# Design review: a minibinder against a DUF3757 domain-containing protein

The target is a DUF3757 domain-containing protein.

Target sequence: MKSALLAGVLAMVSLMDSTHAATSTCPPIQDIKQTEMANGGYRYEASYPDGRTWVGANLQATASYLTDSTFHDARYDATDQSVTCTYKGPMNNDASFSVRLKPVLDWNLLPIGDWKGTYCEAMEVAKCSFTHR

Starting binder: NIVREILRTLRSKDSPREKIRFLREAIRILRAIQEAAAQGEADPEMQQFLEDLEDFLYNLLAQAKRQQ

Structure prediction before any mutation:
Amino acid sequence: MKSALLAGVLAMVSLMDSTHAATSTCPPIQDIKQTEMANGGYRYEASYPDGRTWVGANLQATASYLTDSTFHDARYDATDQSVTCTYKGPMNNDASFSVRLKPVLDWNLLPIGDWKGTYCEAMEVAKCSFTHR
Amino acid sequence: NIVREILRTLRSKDSPREKIRFLREAIRILRAIQEAAAQGEADPEMQQFLEDLEDFLYNLLAQAKRQQ
């Protein structure tokens, strides 16, 4: 294939990525899987559409942390280029877990959400939507 | 047990800011240990534990940031 055709295909792929910037959210809690760790506690994982995995761990967690928690907040950390999603049980800080995705490049909030800077506290993951490259 | 000592130290801190400072330093040290373990080809169970511990420290950091 000639270089001009390859360049045209790459440009078309780039344009499609630009015109379909995916709205991304923290994983809904029903998509999070837990695995008991050998030393106690639980590891948390959820698939991300680009093939990466949200990952987290809480060495103090019991199995009920996943079933009893609801989404609490999302935070972007530009130093780490990471998004952290936190899920909390009612009224107990020990009943929380987080998952993280990194790297998240060219992160941007969606204006119709509940972001205050790089922090978003909401009842639903959709209120903390963001875009990235 | 390192996990027990981390939790004891956190309980001794009087403020979220002090907890955050401790946790950031602990994460920094842990990353250095992970790098050394990878270079020294530590067994896979040890490397997995260090990764899980890092993720746990980040969960604790998120808790402390919420208390600010």

All structures and binding effects described here are predicted by computation, not measured in a laboratory.

## The binder's third helix and its first-helix flank

The first mutant changes binder Gln48 to Glu and Asp55 to Gln, both on helix 3. Gln48 grazes target Arg43, while Asp55 rests against target Gly56 and Ala57 and forms a salt bridge with Arg100. Predicted binding deteriorates versus the starting design, which remains the baseline. No reliable bound arrangement emerges. Neutralizing the partner of target Arg100 may contribute, but the two substitutions cannot be separated.

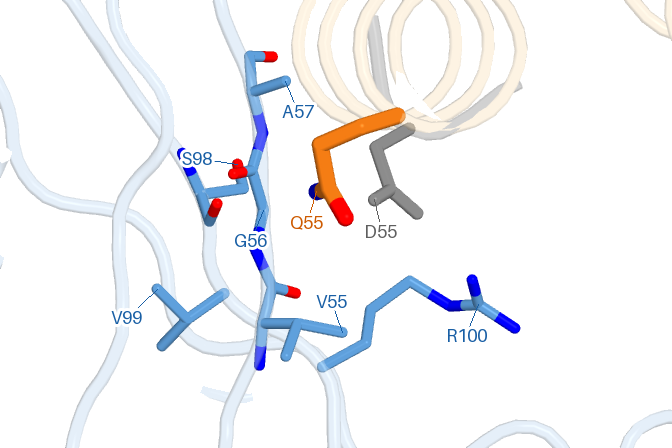
Binder Asp55 to Gln, overlaid on the earlier pose, with the old side chain gray, the new one orange, and target residues including Gly56, Ala57 and Arg100 blue. Each close-up shows one of several predicted models, with close polar atoms joined by dashes; some don't hold up in repeat predictions, and the text doesn't count them.

Binder Ala62 to Phe enlarges a side chain that just reaches target strand residues Thr86 and Ser98. With Phe in place, predicted binding is weaker than for the baseline. The mutant cannot be placed with confidence; a large ring may be hard to accommodate so close to the strands.

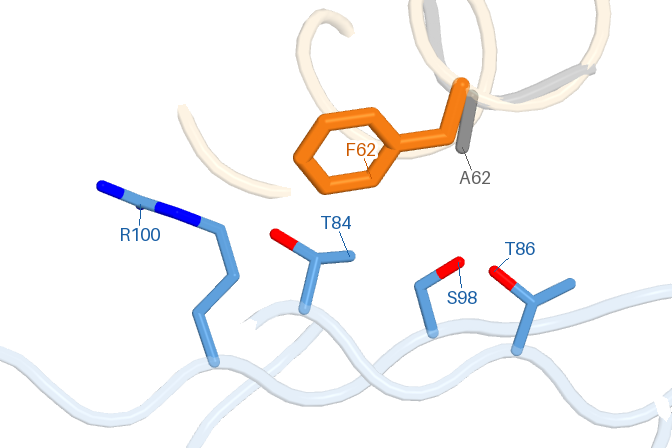
Binder Ala62 to Phe, overlaid on the earlier pose near target Thr84, Thr86 and Ser98.

Binder Leu7 to Ile and Leu60 to Tyr alter two neighbors of target loop residue Gln60, which Leu7 contacts from helix 1 and Leu60 skims from helix 3. Relative to the baseline, the pair weakens the modelled association. Its geometry is uncertain, so contacts cannot show which substitution is responsible.

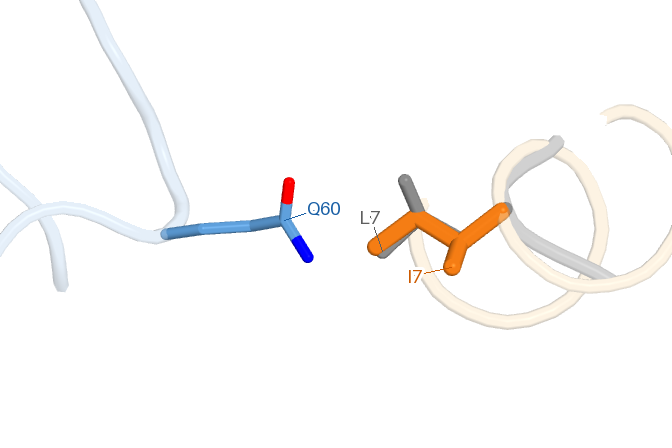
Binder Leu7 to Ile, overlaid on the earlier pose beside target Gln60.

Binder Phe56 to Leu removes a ring lying against target Asn58, Leu59 and Gln60, where a strand runs into a loop. Computed binding falls below the baseline, and no dependable pose results. Leucine is still hydrophobic but probably lacks the broad, flat face needed to cover this stretch.

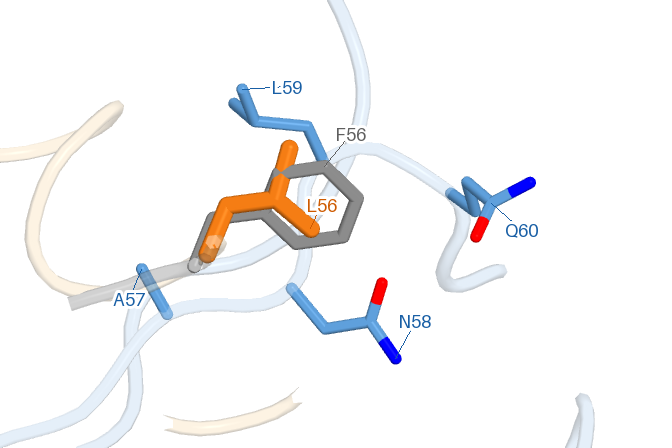
Binder Phe56 to Leu, overlaid on the earlier pose along target Ala57 through Gln60.

Binder Leu60 to Gly deletes the side chain that skims target Gln60. With Gly in place, binding is expected to be weaker than for the baseline. The placement is unresolved, and so light a contact explains little. Leucine may instead support the binder's own helix, which flexible glycine would tend to loosen.

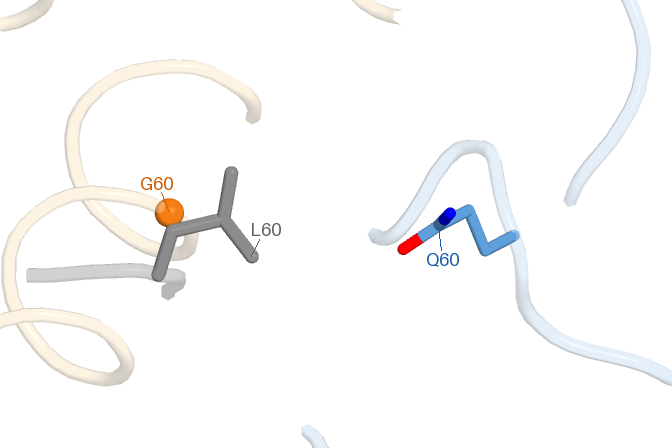
Binder Leu60 to Gly beside target Gln60.

## The center of the interface

Binder Asn59 to His replaces a residue that sits against target Phe97 and Ser98 and hydrogen-bonds to that serine's side chain and backbone. Relative to the baseline, the substitution greatly strengthens the predicted association, and this mutant becomes the new baseline.

His59 hydrogen-bonds to target Asn58, Ser96 and Ser98 while nestling against Asn58, Ser96 and Phe97. Its ring can both donate and accept hydrogen bonds, which plausibly lets it span these polar strand residues. Elsewhere, binder Gln48 settles against target Arg43, binder Phe56 reaches target Ala57, and binder Arg66 trades contact with target Lys88 for a salt bridge to Asp73.

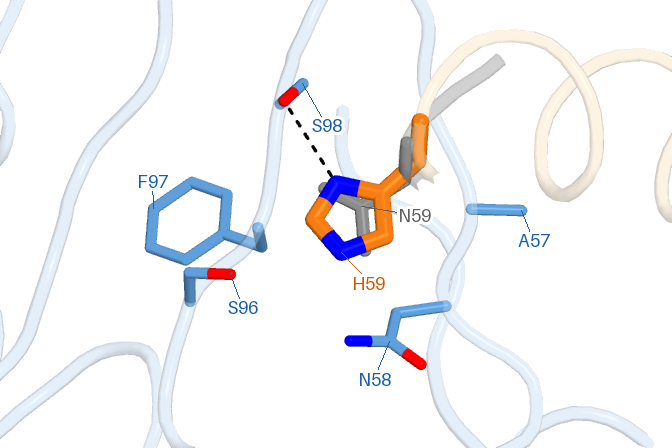
Binder Asn59 to His among target Asn58, Ser96, Phe97 and Ser98.

Binder Phe56 to Leu returns on this new background, where the ring covers target Ala57 through Gln60. Predicted binding deteriorates sharply versus the baseline. Again there is no trustworthy pose, suggesting that binder His59 cannot compensate for losing the aromatic surface.

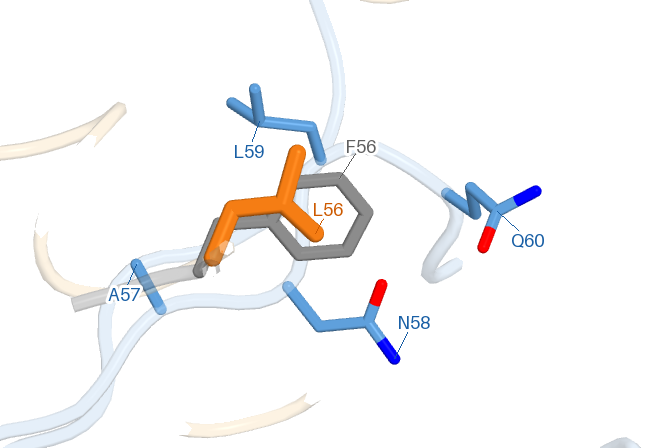
Binder Phe56 to Leu, superimposed on the earlier pose against target Ala57 through Gln60.

Binder Tyr58 to Arg replaces a ring that contacts target Asp80 and Arg100 and hydrogen-bonds to the latter. With Arg in place, modelled binding is far weaker than for the baseline, and the complex is poorly defined. Although arginine could pair with Asp80, it likely sacrifices ring packing and brings a repelling charge toward Arg100.

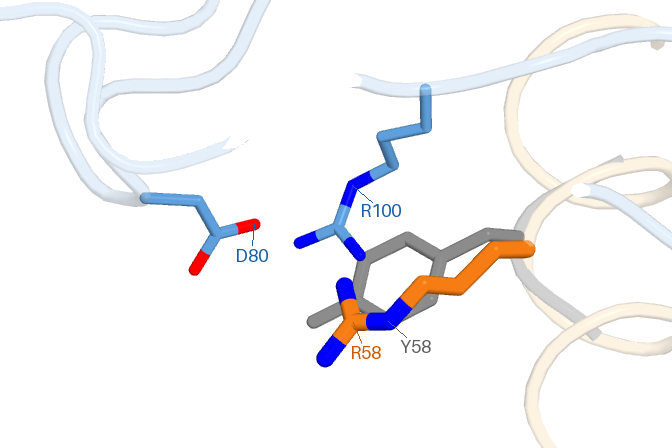
Binder Tyr58 to Arg, overlaid on the earlier pose near target Asp80 and Arg100.

The next mutant combines binder Tyr58 to Arg with His59 to Phe, altering both the partner of target Arg100 and the hydrogen bonds to target Asn58, Ser96 and Ser98. Relative to the baseline, the pair greatly weakens the computed association. No convincing pose appears. Arg58 alone already causes a large loss, so this shows only that Phe59 does not rescue it.

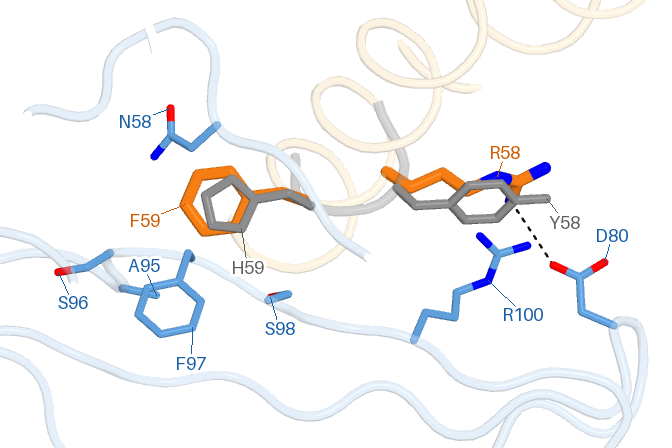
Binder Tyr58 to Arg and His59 to Phe, with target Asn58, Asp80, Ser96, Ser98 and Arg100.

Binder His59 to Phe, made alone, changes the ring that bonds to target Asn58, Ser96 and Ser98. Predicted binding declines versus the baseline. Phe59 still fits against target Asn58, Ala95, Ser96 and Phe97 but makes no hydrogen bonds, and binder Phe56 loses target Ala57. The site apparently accepts a ring while favoring one with polar atoms.

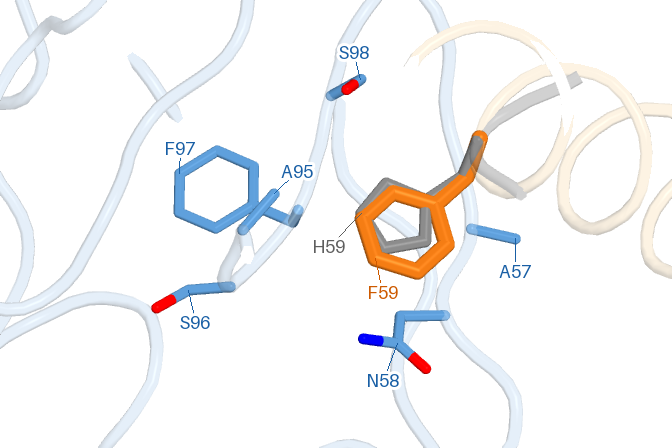
Binder His59 to Phe beside target Asn58 and Ala95 through Ser98.

## Around target Arg43, Leu59 and Arg100

Binder Asp52 to Ser shortens a residue that leans on target Met37 and forms a salt bridge with Arg43. With Ser in place, predicted binding is much weaker than for the baseline. Ser52 only brushes target Met37 and Ala57, while binder Gln48 and Phe56 lose their respective contacts with target Arg43 and Ala57. The charge pair probably anchors this part of helix 3.

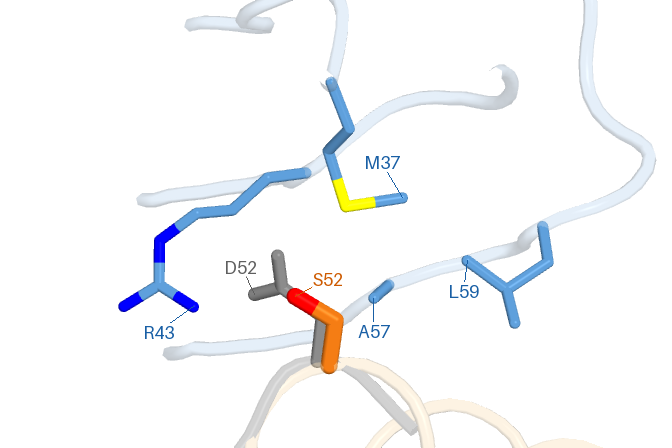
Binder Asp52 to Ser near target Met37, Arg43 and Ala57.

Binder Phe56 to Tyr adds a hydroxyl to the ring covering target Ala57 through Gln60. Relative to the baseline, the modelled association is about the same, and Phe is retained. Tyr56 keeps target Ala57, Asn58 and Leu59 but not Gln60, and binder His59 no longer presses against target Asn58. Preserving the aromatic ring seems to matter more than these small shifts.

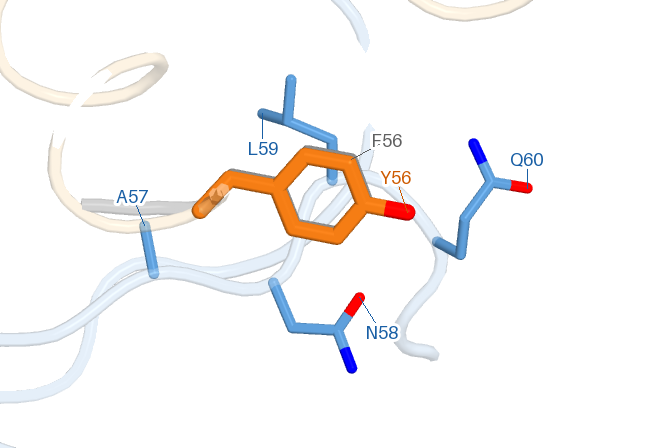
Binder Phe56 to Tyr along target Ala57 through Gln60.

Binder Asp52 to Phe and Asp55 to Glu come together. Asp52 engages target Met37 and Arg43, and Asp55 lies against target Gly56 and Ala57. Computed binding drops far below the baseline, with no well-defined pose. Losing the acid at position 52 is a plausible cause, given the serine result, although the longer Glu55 may also contribute.

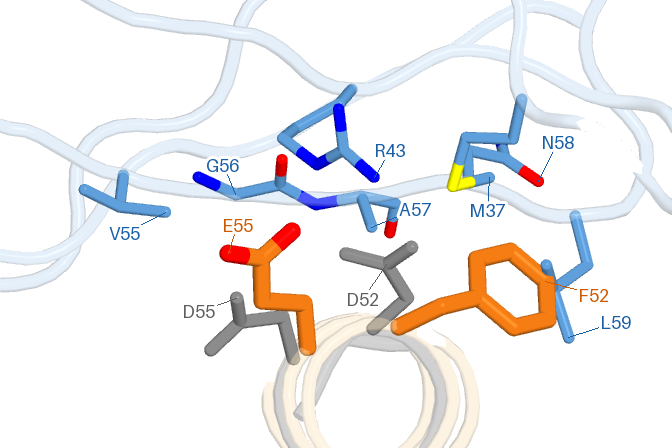
Binder Asp52 to Phe and Asp55 to Glu, overlaid on the earlier pose near target Met37, Arg43, Gly56 and Ala57.

Binder Phe49 to Thr and Phe56 to Val remove two rings, one marginally touching target Asn39 and the other spanning target Ala57 through Gln60. With both substitutions in place, predicted binding is far weaker than for the baseline. Thr49 has no consistent partner, and Val56 reaches only target Ala57 and Leu59. Binder His59 also loses its packing against target Ser96 and its hydrogen bond to Ser98. New polar links from binder Arg24 and Arg66 evidently do not compensate. The result fits a need for a ring at position 56 without isolating it.

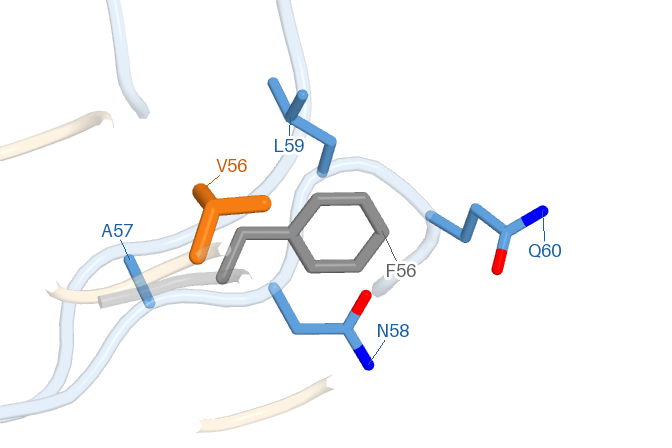
Binder Phe56 to Val beside target Ala57 through Gln60.

Binder Leu7 to Phe and Tyr58 to Val change the contact with target Gln60 and the ring against target Asp80 and Arg100, respectively. Relative to the baseline, they greatly weaken the predicted association. Phe7 still meets Gln60, and Val58 touches Arg100 without hydrogen-bonding to it. Binder Glu54 and Asp55 gain salt bridges to that arginine, but binder Val3 loses target Leu59, and binder His59 loses its bond to target Asn58. Added charge pairs may be a poor replacement for the tyrosine, though Phe7 could share responsibility.

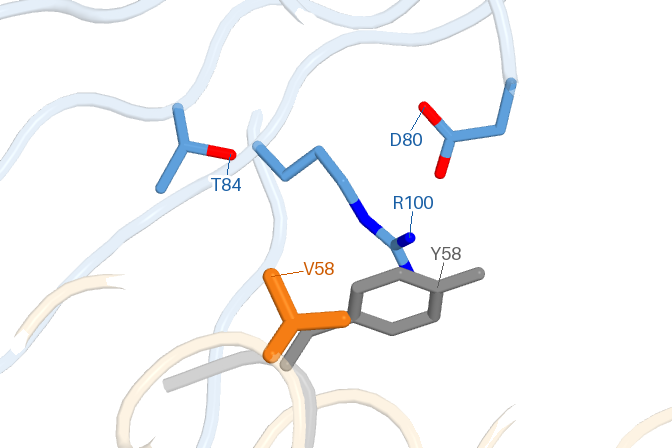
Binder Tyr58 to Val near target Asp80, Thr84 and Arg100.

## The strands around target Arg75 and Thr86

Binder Gln48 to Glu and Ala62 to Tyr lie far apart on helix 3. Gln48 rests on target Arg43, while Ala62 lightly contacts target Thr84, Thr86 and Ser98. Modelled binding deteriorates steeply versus the baseline.

Both new residues nonetheless find partners. Glu48 forms a salt bridge with target Arg43, and Tyr62 lies against target Arg75 and Thr84 and hydrogen-bonds to Asp77. However, the binder loses the salt bridge from Arg24 to target Asp77, the hydrogen bond from Tyr58 to target Arg100, and the packing of His59 against target Asn58. Bulk at position 62 may disturb these contacts, consistent with the earlier Phe62 mutant, but Glu48 is never tested alone.

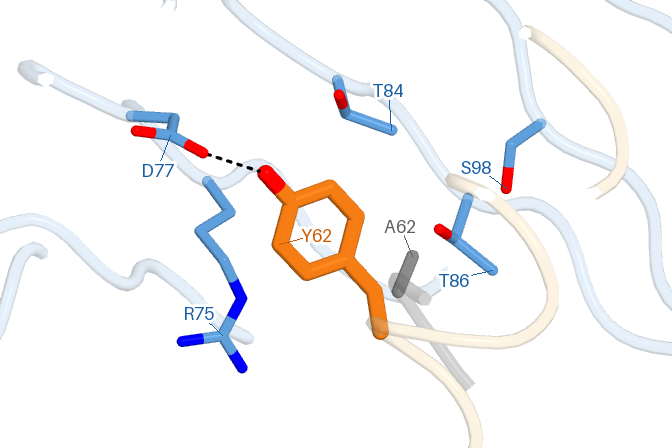
Binder Ala62 to Tyr among target Arg75, Asp77, Thr84 and Thr86.

Binder Gln63 to Leu and Arg66 to Asn alter the C-terminal end of helix 3. Gln63 grazes target Ser96. Arg66 forms a salt bridge with target Asp73 and hydrogen-bonds to Thr86, but sits near the positively charged Lys88. With both substitutions in place, predicted binding is stronger than for the baseline, and both are carried forward alongside His59.

Leu63 makes only glancing contact with target Thr86, Lys88 and Ser96, while Asn66 hydrogen-bonds to target Asp73 and Arg75. Binder His59 gives up target Asn58 and gains a bond to the backbone of Ser98. Neutral asparagine may suit this patch of mixed charges by avoiding repulsion, and leucine may steady the helix, but neither can be credited individually.

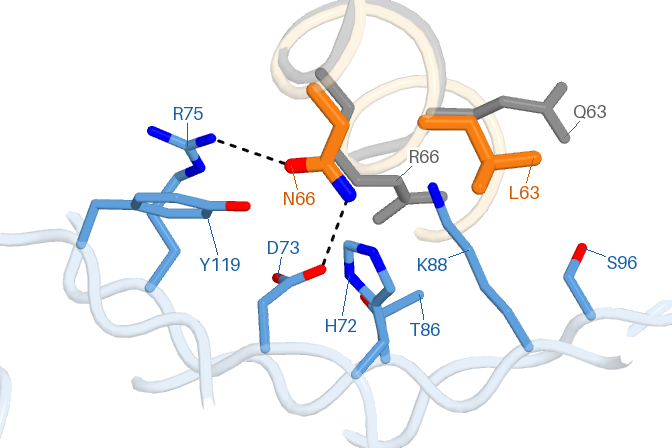
Binder Gln63 to Leu and Arg66 to Asn, with target Asp73, Arg75, Thr86, Lys88 and Ser96.

## The partners of target Arg100 and Arg43

Binder Tyr58 to His changes the ring that, in this baseline, lies against target Arg100 and hydrogen-bonds to it. Relative to the baseline, the substitution greatly weakens the computed association, leaving the pose uncertain. Histidine is aromatic and polar, but probably too short to reproduce tyrosine's combination of packing and hydrogen bonding.

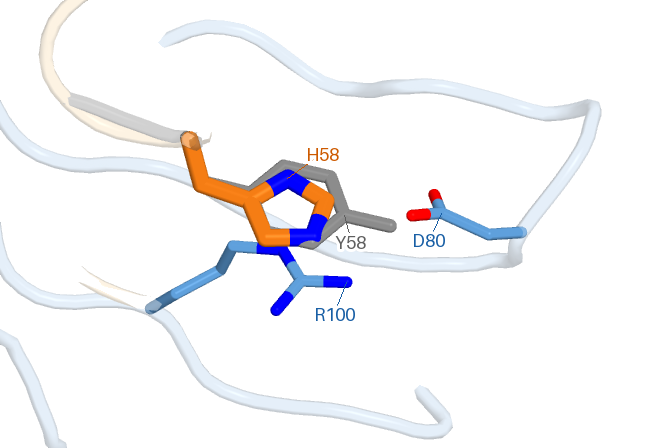
Binder Tyr58 to His, overlaid on the earlier pose near target Asp80 and Arg100.

Binder Asp52 to Phe, now alone, replaces the acid that contacts target Met37 and pairs with Arg43. Predicted binding deteriorates severely versus the baseline, and no reliable placement is found. A hydrophobic ring might suit methionine, but the losses with both small Ser and large Phe suggest that the negative charge is what counts.

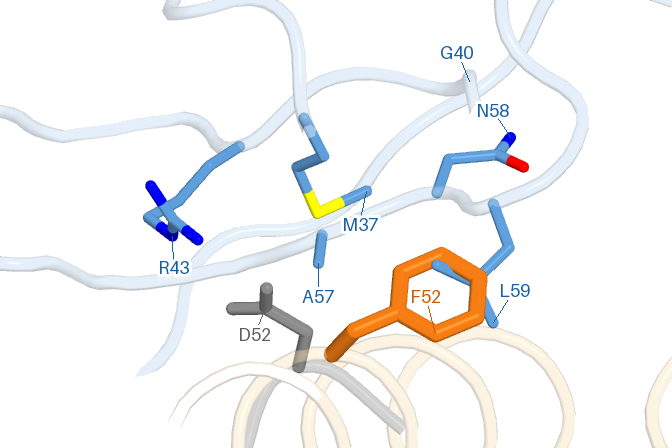
Binder Asp52 to Phe, overlaid on the earlier pose near target Met37, Arg43 and Leu59.

## The whole interface

The best design carries Asn59 to His, Gln63 to Leu and Arg66 to Asn. It is predicted to bind far better than the starting design, and its interface is modelled with confidence.

Final binder: NIVREILRTLRSKDSPREKIRFLREAIRILRAIQEAAAQGEADPEMQQFLEDLEDFLYHLLALAKNQQ

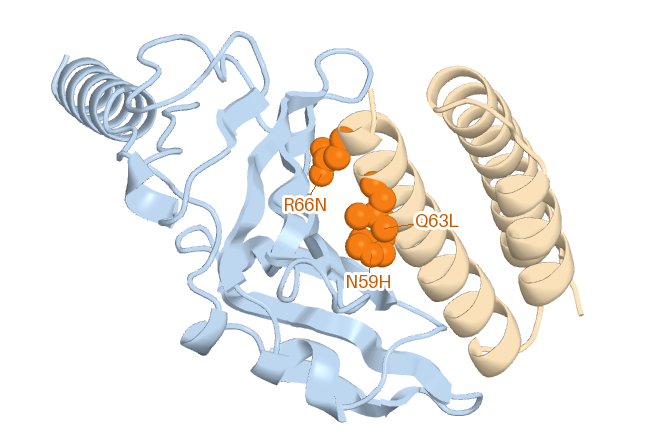
The final complex, with the target pale blue, the binder pale orange, and side chains that differ from the start as orange spheres.

The predictions favor an interface carried by binder positions 52, 56, 58 and 59 on helix 3. Position 52 wants an aspartate facing target Arg43. Position 56 wants an aromatic ring, Phe or Tyr, over target Asn58 and Leu59. Position 58 favors tyrosine, which both packs against and hydrogen-bonds to target Arg100. At position 59, histidine gives the largest predicted gain, presenting a polar ring to target Ser96, Phe97 and Ser98.

Toward the helix end, the predictions favor binder Leu63 and Asn66 as a pair, with the neutral amide bonding to target Asp73 and Arg75. They also support keeping binder Ala62 small and retaining Leu60, even though neither touches the target much.

The binder changes to avoid are an uncharged residue at 52, an aliphatic one at 56, a shorter or positively charged one at 58, a nonpolar ring at 59, glycine at 60 and a bulky ring at 62. Extra salt bridges do not improve predicted binding in the mutants that also disturb the central packing and hydrogen bonds.